# Binding a DRTGG domain with a nanobody

This site on a DRTGG domain-containing protein from Erysipelotrichaceae poses a mixed chemical problem. Its loops and neighbouring helix set acidic side chains and backbone hydrogen-bonding groups among nonpolar patches, so a binder must cover the greasy parts without stranding the polar ones. None of the nanobodies here has been made or assayed; structures and outcomes alike are computed.

Target sequence: MKLKQLLQLIDGTALTPYDENQEFNYVFASDLMSDVLALVQKDSDQTVLVTGLCNAQSLRTADMLDIGTVLYVRDKHVSDEDLQLAESMGLTLLATRCTMYETCGLLYGHGLKPVEKA

Starting nanobody: EVQLVESGGGVVQPGGSLRLSCAASGSIGNIKQMAWYRQAPGKQRELVALIYISGGTKSADSVKGRFTISRVNAKDTVYLQMNSLRPEDTALYYCYMLYRSGGSYSNYWGQGTLVTVSS

A model of the two together, with the target as the first chain:
């Protein structure tokens, strides 16, 4: 699924510069970054991290795992400092007004897969 | 509803300069980013320069040192100063603004202003 299609599907907004043709095959959704660290072990460059944890911890976790794209649910406010941090790390940040369940349902229903178990 | 009004596009010789401007016709909340994008025929839209409300900026490598983005404090107005223009800078230039209001993000695009660099 291309980023342009993903944004249309979830009625999303890009908060950073983005490549409309970036492709994704996997989603990992969690508000607990220790689970992200433990369970996203491969294909992180094709994975969207979906989270309600809108702070520097989720950005640092994504950066550490080479997860290039983070999607914040419920249109949570990203501070200007965190926008600059994401940019310095080369991360793509997205936001949607959808809830976590609605977001995951839309993405799963349109062919994005859960990350493979380690 | 916010409408973005762009101006300053035109035809210029290589090595020349232009200044683009963009102003919002209204305000619906806290502006978070202002940017300029461009699209040449047959190419994807690309970021040219971005300024955060905090004052931080970013430019594409292809325009670094030649283009400068700036904003007017306390106004939803953004400028792009384009110096040392090259034929490959020929494109439709779009103003972009990102707002946050009422617990939501919204983005707005201008209609574009054409820049042509030809000898």
């Amino acid at each position: 699924m291309k980023l342009k299609q993903l944004l249309q599907l979830i009625d999303g907004t890009a908060l950073t510069p983005y490549d409309e043709n970036q492709e994704f095959n996997y989603v990992f959704a969690s508000d607990l970054m220790s689970d992200v660290l433990a369970l996203v072990q491969k294909d992180s460059d094709q994975t969207v991290l979906v989270t309600g944890l809108c702070n520097a911890q989720s950005l640092r976790t994504a950066d550490m795992l080479d997860i290039g794209t983070v999607l914040y649910v419920r249109d949570k406010h990203v501070s200007d400092e965190d926008l600059q941090l994401a940019e310095s790390m080369g991360l793509t940040l997205l936001a949607t007004r959808c809830t976590m369940y609605e977001t995951c349902g839309l993405l799963y229903g349109h062919g994005l897969k859960p990350v493979e178990k380690a | 509803e916010v409408q973005l009004v762009e101006s300053g596009g035109g035809v210029v010789q290589p090595g020349g300069s232009l200044r683009l401007s963009c102003a919002a016709s209204g305000s619906i909340g806290n502006i978070k980013q202002m940017a300029w994008y461009r699209q040449a025929p047959g190419k994807q839209r690309e970021l040219v320069a971005l300024i955060y409300i905090s004052g931080g900026t970013k430019s594409a490598d292809s325009v670094k040192g030649r283009f400068t983005i700036s904003r007017v404090n306390a106004k939803d107005t953004v400028y792009l100063q384009m110096n040392s223009l090259r034929p490959e800078d020929t494109a439709l230039y779009y103003c972009y603004m990102l707002y946050r209001s009422g617990g939501s993000y919204s983005n707005y695009w201008g209609q574009g202003t054409l820049v042509t660099v030809s000898s």

Numbering runs sequentially along each chain and follows no antibody scheme. A script chooses the swaps and applies them to the parent sequence, meaning the best design so far.

## Design 1

The binder takes aspartate in place of Lys32, a CDR1 residue that forms a salt bridge with target Asp80. Judged against the parent sequence, the swap confers diminished predicted binding and is dropped. No reliable pose emerges, though repulsion between neighbouring carboxylates is a plausible cause.

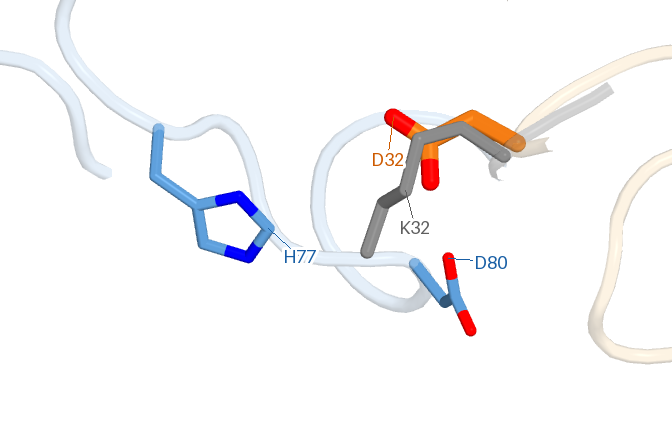
Aspartate (orange) in place of binder Lys32 (gray), with target His77 and Asp80 in blue. Throughout, dashed lines are the polar contacts of just the one model drawn; the text follows the consensus of the predictions, so the two can differ.

## Design 2

This design has asparagine in place of Lys58 in CDR2 and tyrosine in place of Arg100 in CDR3. The lysine pairs with target Glu87, while the arginine hydrogen-bonds to the backbone of target Asp75 and rests against His77. Predicted binding improves greatly, and this becomes the parent sequence.

Binder Asn58 makes no lasting contact, Tyr100 keeps the arginine's contacts, and Lys32 and Tyr105 gain hydrogen bonds to the target backbone. An aromatic ring may suit target His77 better, but this design cannot separate the swaps.

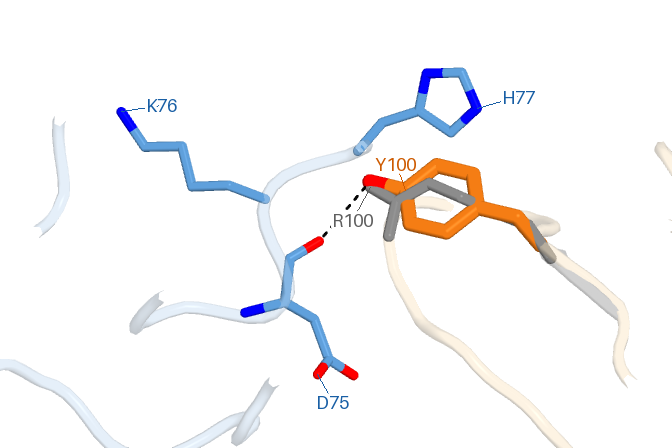
Tyrosine in place of binder Arg100, with target Asp75, Lys76 and His77.

## Design 3

CDR3 receives glutamine in place of Tyr100 and leucine in place of Tyr105. The first tyrosine meets target Asp75 and His77. The second lies against target Thr13, Leu15 and Ala95 and hydrogen-bonds along the loop from Asp75 to Val78. This binder is predicted to underperform the parent sequence by far and is discarded. It cannot be placed with confidence, perhaps because neither replacement offers a ring's broad surface.

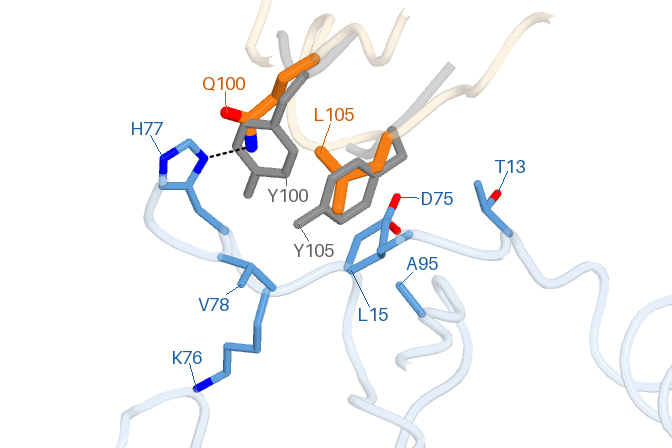
Glutamine and leucine in place of binder Tyr100 and Tyr105, with target Leu15, Asp75, His77 and Ala95.

## Design 4

The swaps are leucine in place of Tyr52, a CDR2 residue grazing target Glu87, and arginine in place of Tyr100, which contacts target Asp75 and His77. The predicted outcome is a large loss of affinity, so neither is kept. With no dependable pose, either lost ring could be responsible.

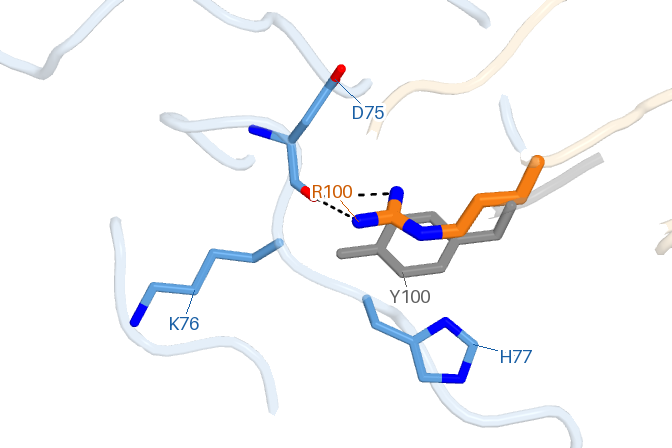
Arginine in place of binder Tyr100, with target Asp75, Lys76 and His77.

## Design 5

Leucine goes in place of Lys32, which engages target His77, Val78 and Asp80, and serine in place of Gly103, which skims target Arg74 and Asp75 from CDR3. The pair is predicted to leave binding about unchanged, and the parent sequence stays. Leu32 only brushes the target, as does Ser103, while binder Ile53 settles against target Asp80. The salt bridge appears dispensable.

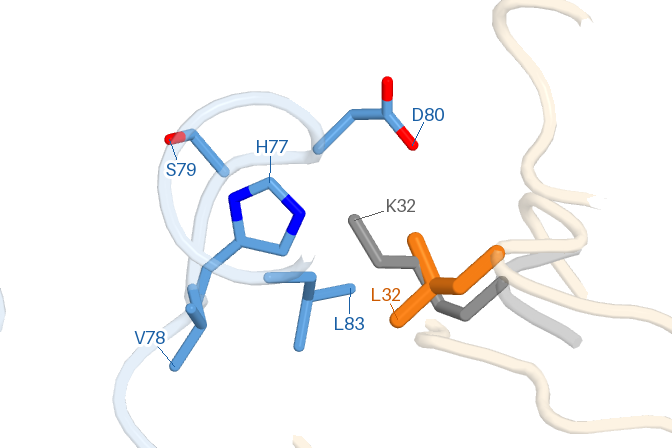
Leucine in place of binder Lys32, with target His77, Asp80 and Leu83.

## Design 6

The binder carries methionine in place of Gln33, which hydrogen-bonds from CDR1 to the backbone of target Leu15, and histidine in place of Tyr100, beside target Asp75 and His77. Against the parent sequence, these confer essentially no change in modelled binding and are not adopted. Met33 loses the hydrogen bond, but His100 reproduces the tyrosine's contacts, suggesting that another ring can serve.

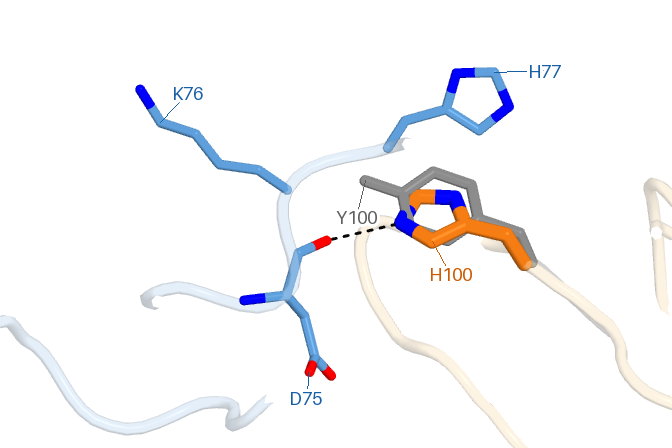
Histidine in place of binder Tyr100, with target Asp75, Lys76 and His77.

## Design 7

CDR2 takes threonine in place of Gly56, which has no consistent target contact. Predicted binding is essentially unaffected, and the parent sequence stands. The threonine just reaches target Glu87, probably too lightly to matter.

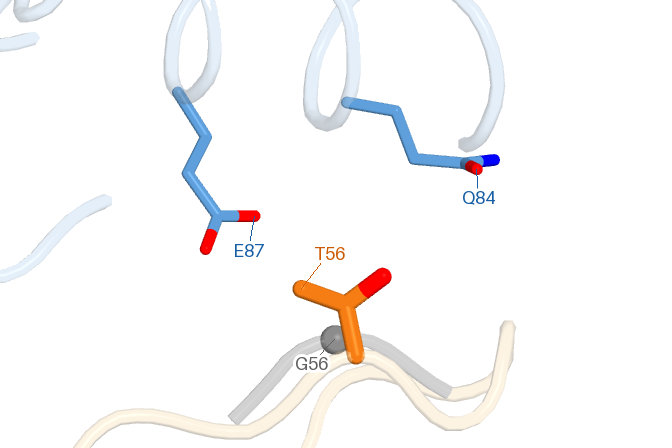
Threonine in place of binder Gly56, with target Gln84 and Glu87.

## Design 8

The swap is glutamine in place of Asn107, a CDR3 residue in faint contact with target Thr13. This binder is predicted to outbind the parent sequence and replaces it.

Gln107 holds no stable contact, so its own interactions do not explain the gain. The pose shifts, however: binder Tyr52 now meets target Leu15 and hydrogen-bonds to the Thr16 backbone, while binder Gln33 moves its bond to the backbone of target Ala14. The benefit may come from this reseating.

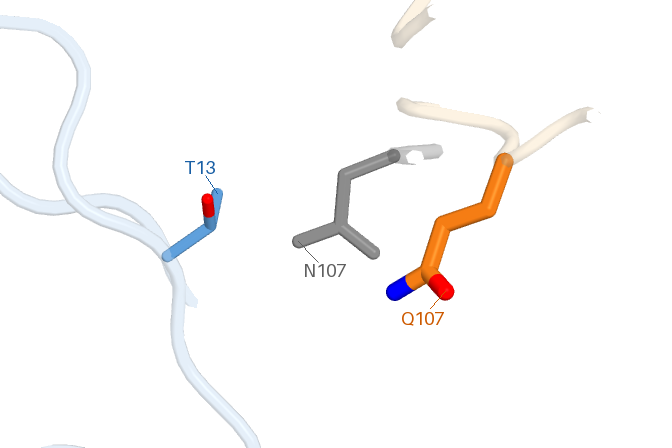
Glutamine in place of binder Asn107, with target Thr13.

## Design 9

CDR3 has tryptophan in place of Tyr100, which contacts target Asp75 and His77, and aspartate in place of Ser104, which leans on that same Asp75. The prediction is a loss of affinity, and both are dropped. Trp100 retains the tyrosine's contacts, whereas Asp104 scarcely reaches target Asp75. Charge repulsion is a reasonable suspect, though the bulkier ring could contribute.

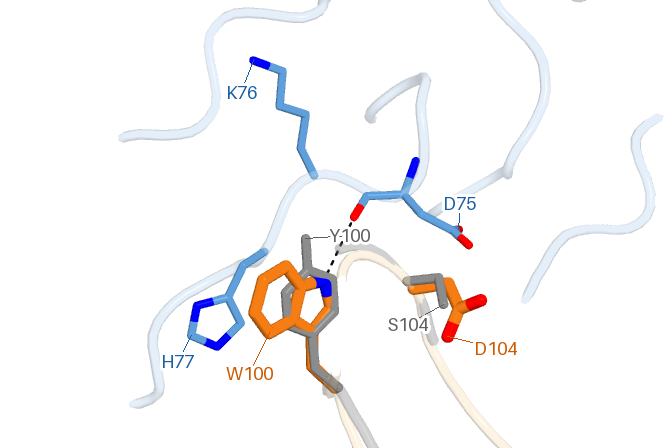
Tryptophan and aspartate in place of binder Tyr100 and Ser104, with target Asp75, Lys76 and His77.

## Design 10

Glycine goes in place of both Ser54 in CDR2 and Leu98 in CDR3. The serine touches target Gln84 and hydrogen-bonds to Glu87; the leucine grazes target Thr13 and Leu15. Relative to the parent sequence, the swaps greatly weaken the modelled association and are discarded. No trustworthy pose results. Lost contacts and floppier loops are both possible causes.

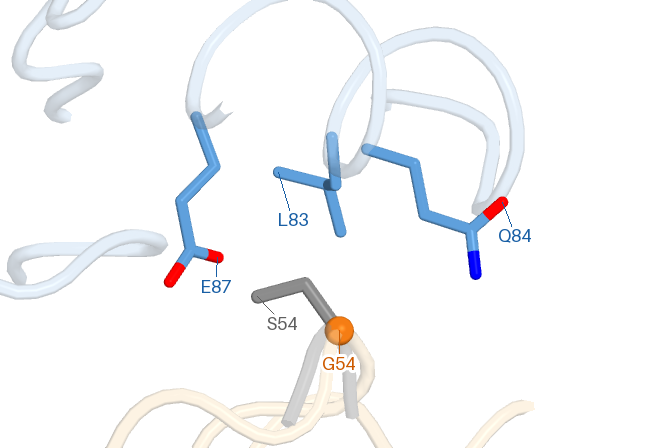
Glycine in place of binder Ser54, laid onto the earlier design's pose, with target Leu83, Gln84 and Glu87.

## Design 11

The only swap is asparagine in place of Tyr100, which bonds to the backbone of target Asp75 and lies against His77. It is predicted to weaken binding sharply and is not kept. The pose is uncertain, but a short amide probably cannot span both contacts.

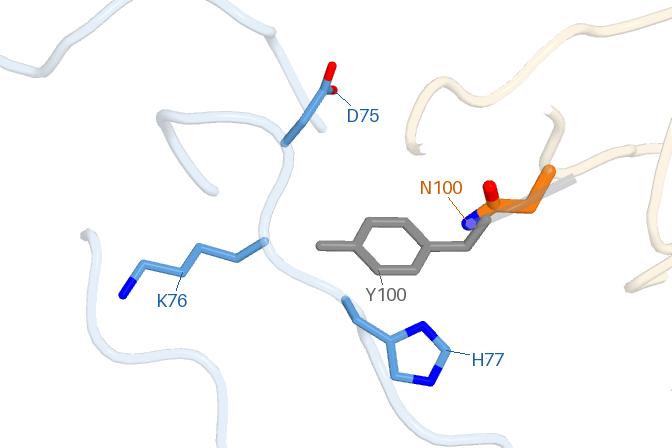
Asparagine in place of binder Tyr100, with target Asp75, Lys76 and His77.

## Design 12

This design has threonine in place of Gln33, which bonds to the backbone of target Ala14, and phenylalanine in place of Tyr105, whose hydroxyl bonds to the backbone of target Lys76 and Val78. Together they confer about the same predicted binding as the parent sequence, which stays.

Those hydrogen bonds disappear, yet Phe105 still nestles against target Leu15, Asp75 and Ala95. The ring seems to matter more than the hydroxyl, although new contacts with target Pro17 elsewhere may compensate.

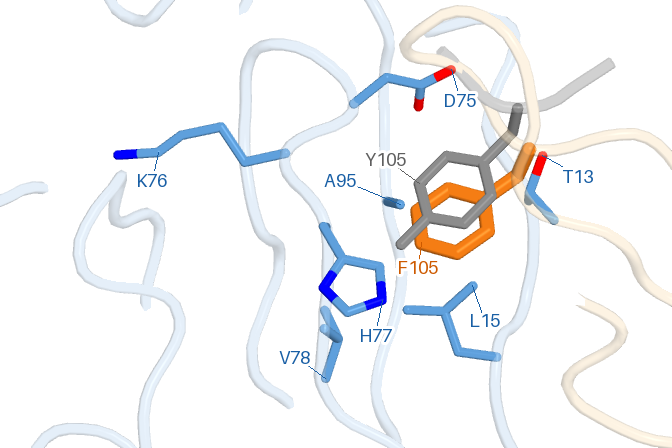
Phenylalanine in place of binder Tyr105, with target Leu15, Asp75, Lys76, Val78 and Ala95.

## Design 13

Arginine alone goes in place of Tyr100, the partner of target Asp75 and His77. Predicted binding suffers greatly, so tyrosine stays. No convincing pose is found. Arginine makes the same contacts in the starting nanobody, so reach is unlikely to be the problem; a rigid ring may hold them more readily than a flexible chain.

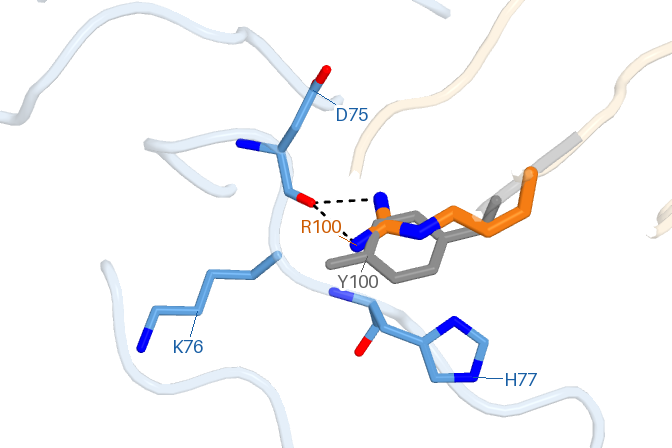
Arginine in place of binder Tyr100, beside target Asp75, Lys76 and His77.

## Design 14

CDR2 takes threonine in place of Gly56 and arginine in place of Asn58. In the current pose, the glycine's backbone bonds to target Glu87, while the asparagine touches target Pro17 and bonds to the Tyr18 backbone. This binder is expected to outbind the parent sequence, and both swaps carry forward.

Thr56 sits against target Pro17 and hydrogen-bonds to Glu87, while binder Arg58 lies along target Tyr18 and bonds to it. Each plausibly helps by combining packing with a polar contact. Threonine alone is neutral in design 7, but that precedes the pose shift, so the credit remains unassigned.

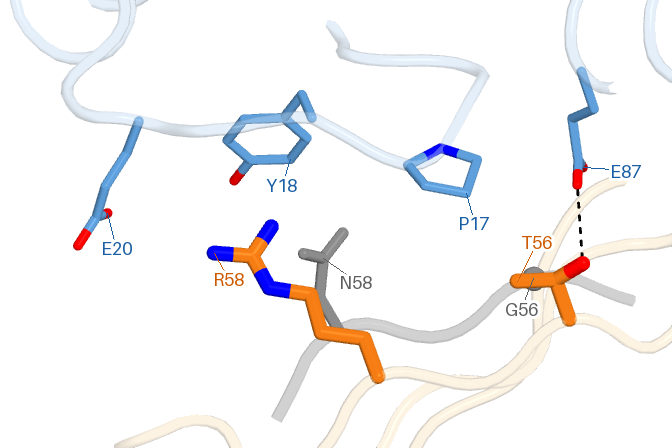
Threonine and arginine in place of binder Gly56 and Asn58, with target Pro17, Tyr18, Glu20 and Glu87.

## Design 15

The binder has arginine in place of Tyr52, which covers target Leu15, Thr16 and Pro17 and bonds to the Thr16 backbone. The predicted result is a large loss of affinity, and the swap is dropped. Arg52 instead meets target Leu83 and forms a salt bridge with Glu87. That ion pair apparently cannot repay the lost fit against the loop.

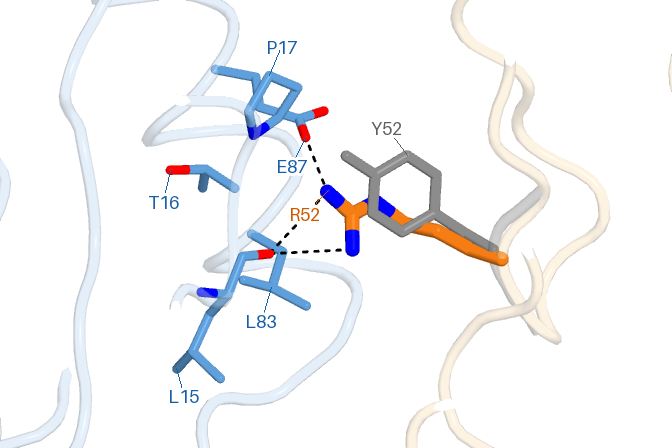
Arginine in place of binder Tyr52, with the old binder laid onto the new pose, among target Leu15, Thr16, Pro17, Leu83 and Glu87.

## Design 16

The swaps are threonine in place of Asn30, which brushes target His77 from CDR1, and histidine in place of Tyr52, which covers target Leu15 through Pro17. Relative to the parent sequence, they greatly weaken the computed association, and neither is kept. Thr30 has no persistent contact, and His52 leaves the loop for target Glu87. The smaller, more polar ring may be the cause, though it is not isolated here.

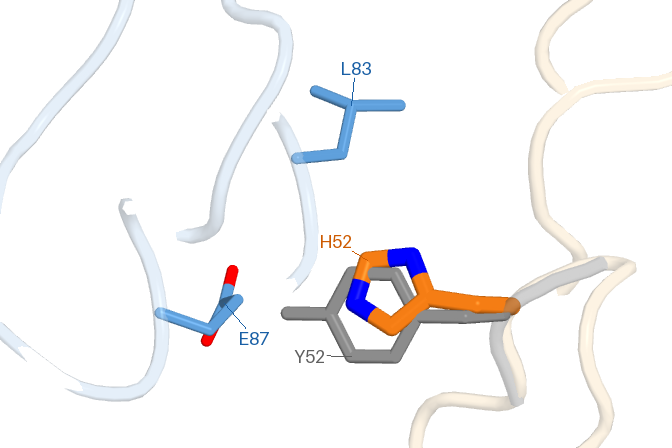
Histidine in place of binder Tyr52, with the old binder laid onto the new pose, beside target Leu83 and Glu87.

## Design 17

CDR1 takes isoleucine in place of Lys32, which hydrogen-bonds to target His77 and Val78 and pairs with Asp80. The swap is predicted to leave binding roughly unchanged and is not adopted. Ile32 only skims target His77 and Leu83. The lysine's polar contacts may do little more than repay the cost of shedding water.

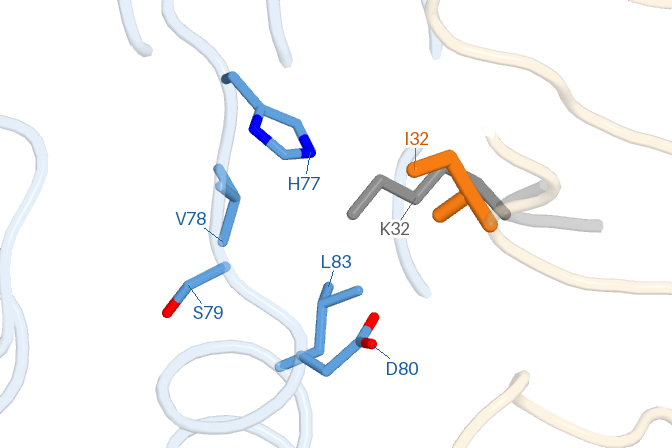
Isoleucine in place of binder Lys32, with target His77, Val78, Asp80 and Leu83.

## Design 18

CDR2 has proline in place of Tyr52, which covers target Leu15 through Pro17, and leucine in place of Ile53, which touches target Asp80 and Leu83. Judged against the parent sequence, the pair confers diminished predicted binding and is dropped. Pro52 makes no sustained contact, and Leu53 keeps only target Asp80. Losing the tyrosine is a likely reason, though either swap could contribute.

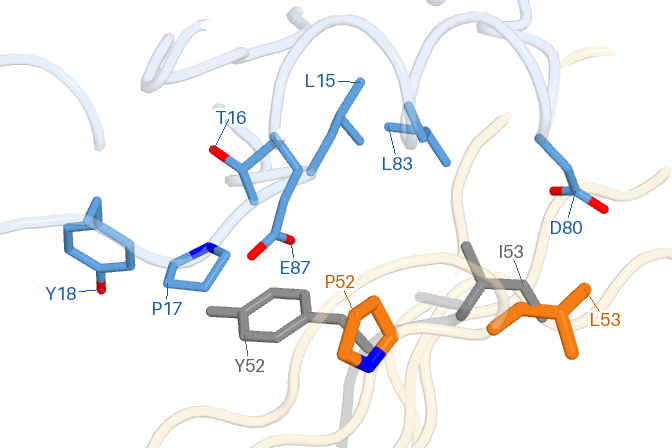
Proline and leucine in place of binder Tyr52 and Ile53, with target Leu15, Thr16, Pro17, Asp80 and Leu83.

## The best design

Design 14 is the best overall, with far better predicted binding than the start and a confidently modelled interface. It carries threonine in place of Gly56, arginine in place of Lys58, tyrosine in place of Arg100 and glutamine in place of Asn107.

Final sequence: EVQLVESGGGVVQPGGSLRLSCAASGSIGNIKQMAWYRQAPGKQRELVALIYISGTTRSADSVKGRFTISRVNAKDTVYLQMNSLRPEDTALYYCYMLYYSGGSYSQYWGQGTLVTVSS

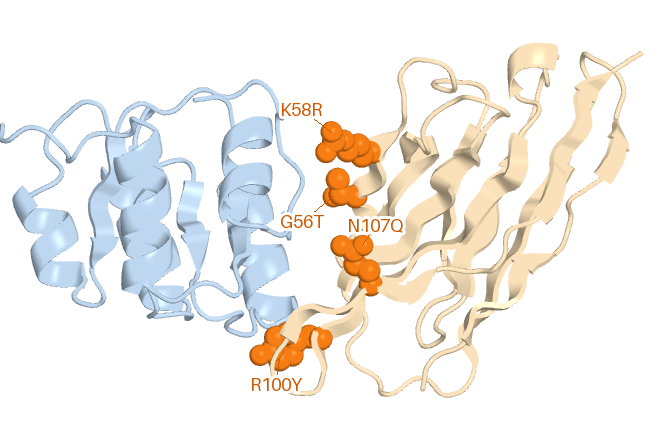
The final complex, with the target pale blue, the binder pale orange and side chains that differ from the start as orange spheres.

## What this target wants

The predictions favor aromatic rings laid against the target's loops. At binder position 100, tyrosine meets target His77 and the Asp75 backbone; histidine appears tolerated, while asparagine and arginine are costly. At binder position 52, tyrosine covers target Leu15 through Pro17, and every design replacing it fares worse. Binder position 105 appears to accept tyrosine or phenylalanine against target Leu15 and Ala95.

Around these rings, the predictions favor binder Thr56 and Arg58 together, facing target Pro17, Tyr18 and Glu87, along with binder Gln107, which seems to act indirectly. Binder positions 32 and 33 tolerate the uncharged replacements tried. The predictions argue against aspartate facing target Asp80, possibly also facing Asp75, and against stripping binder positions 54 and 98 to glycine together. They give no support to trading a well-seated ring for a salt bridge.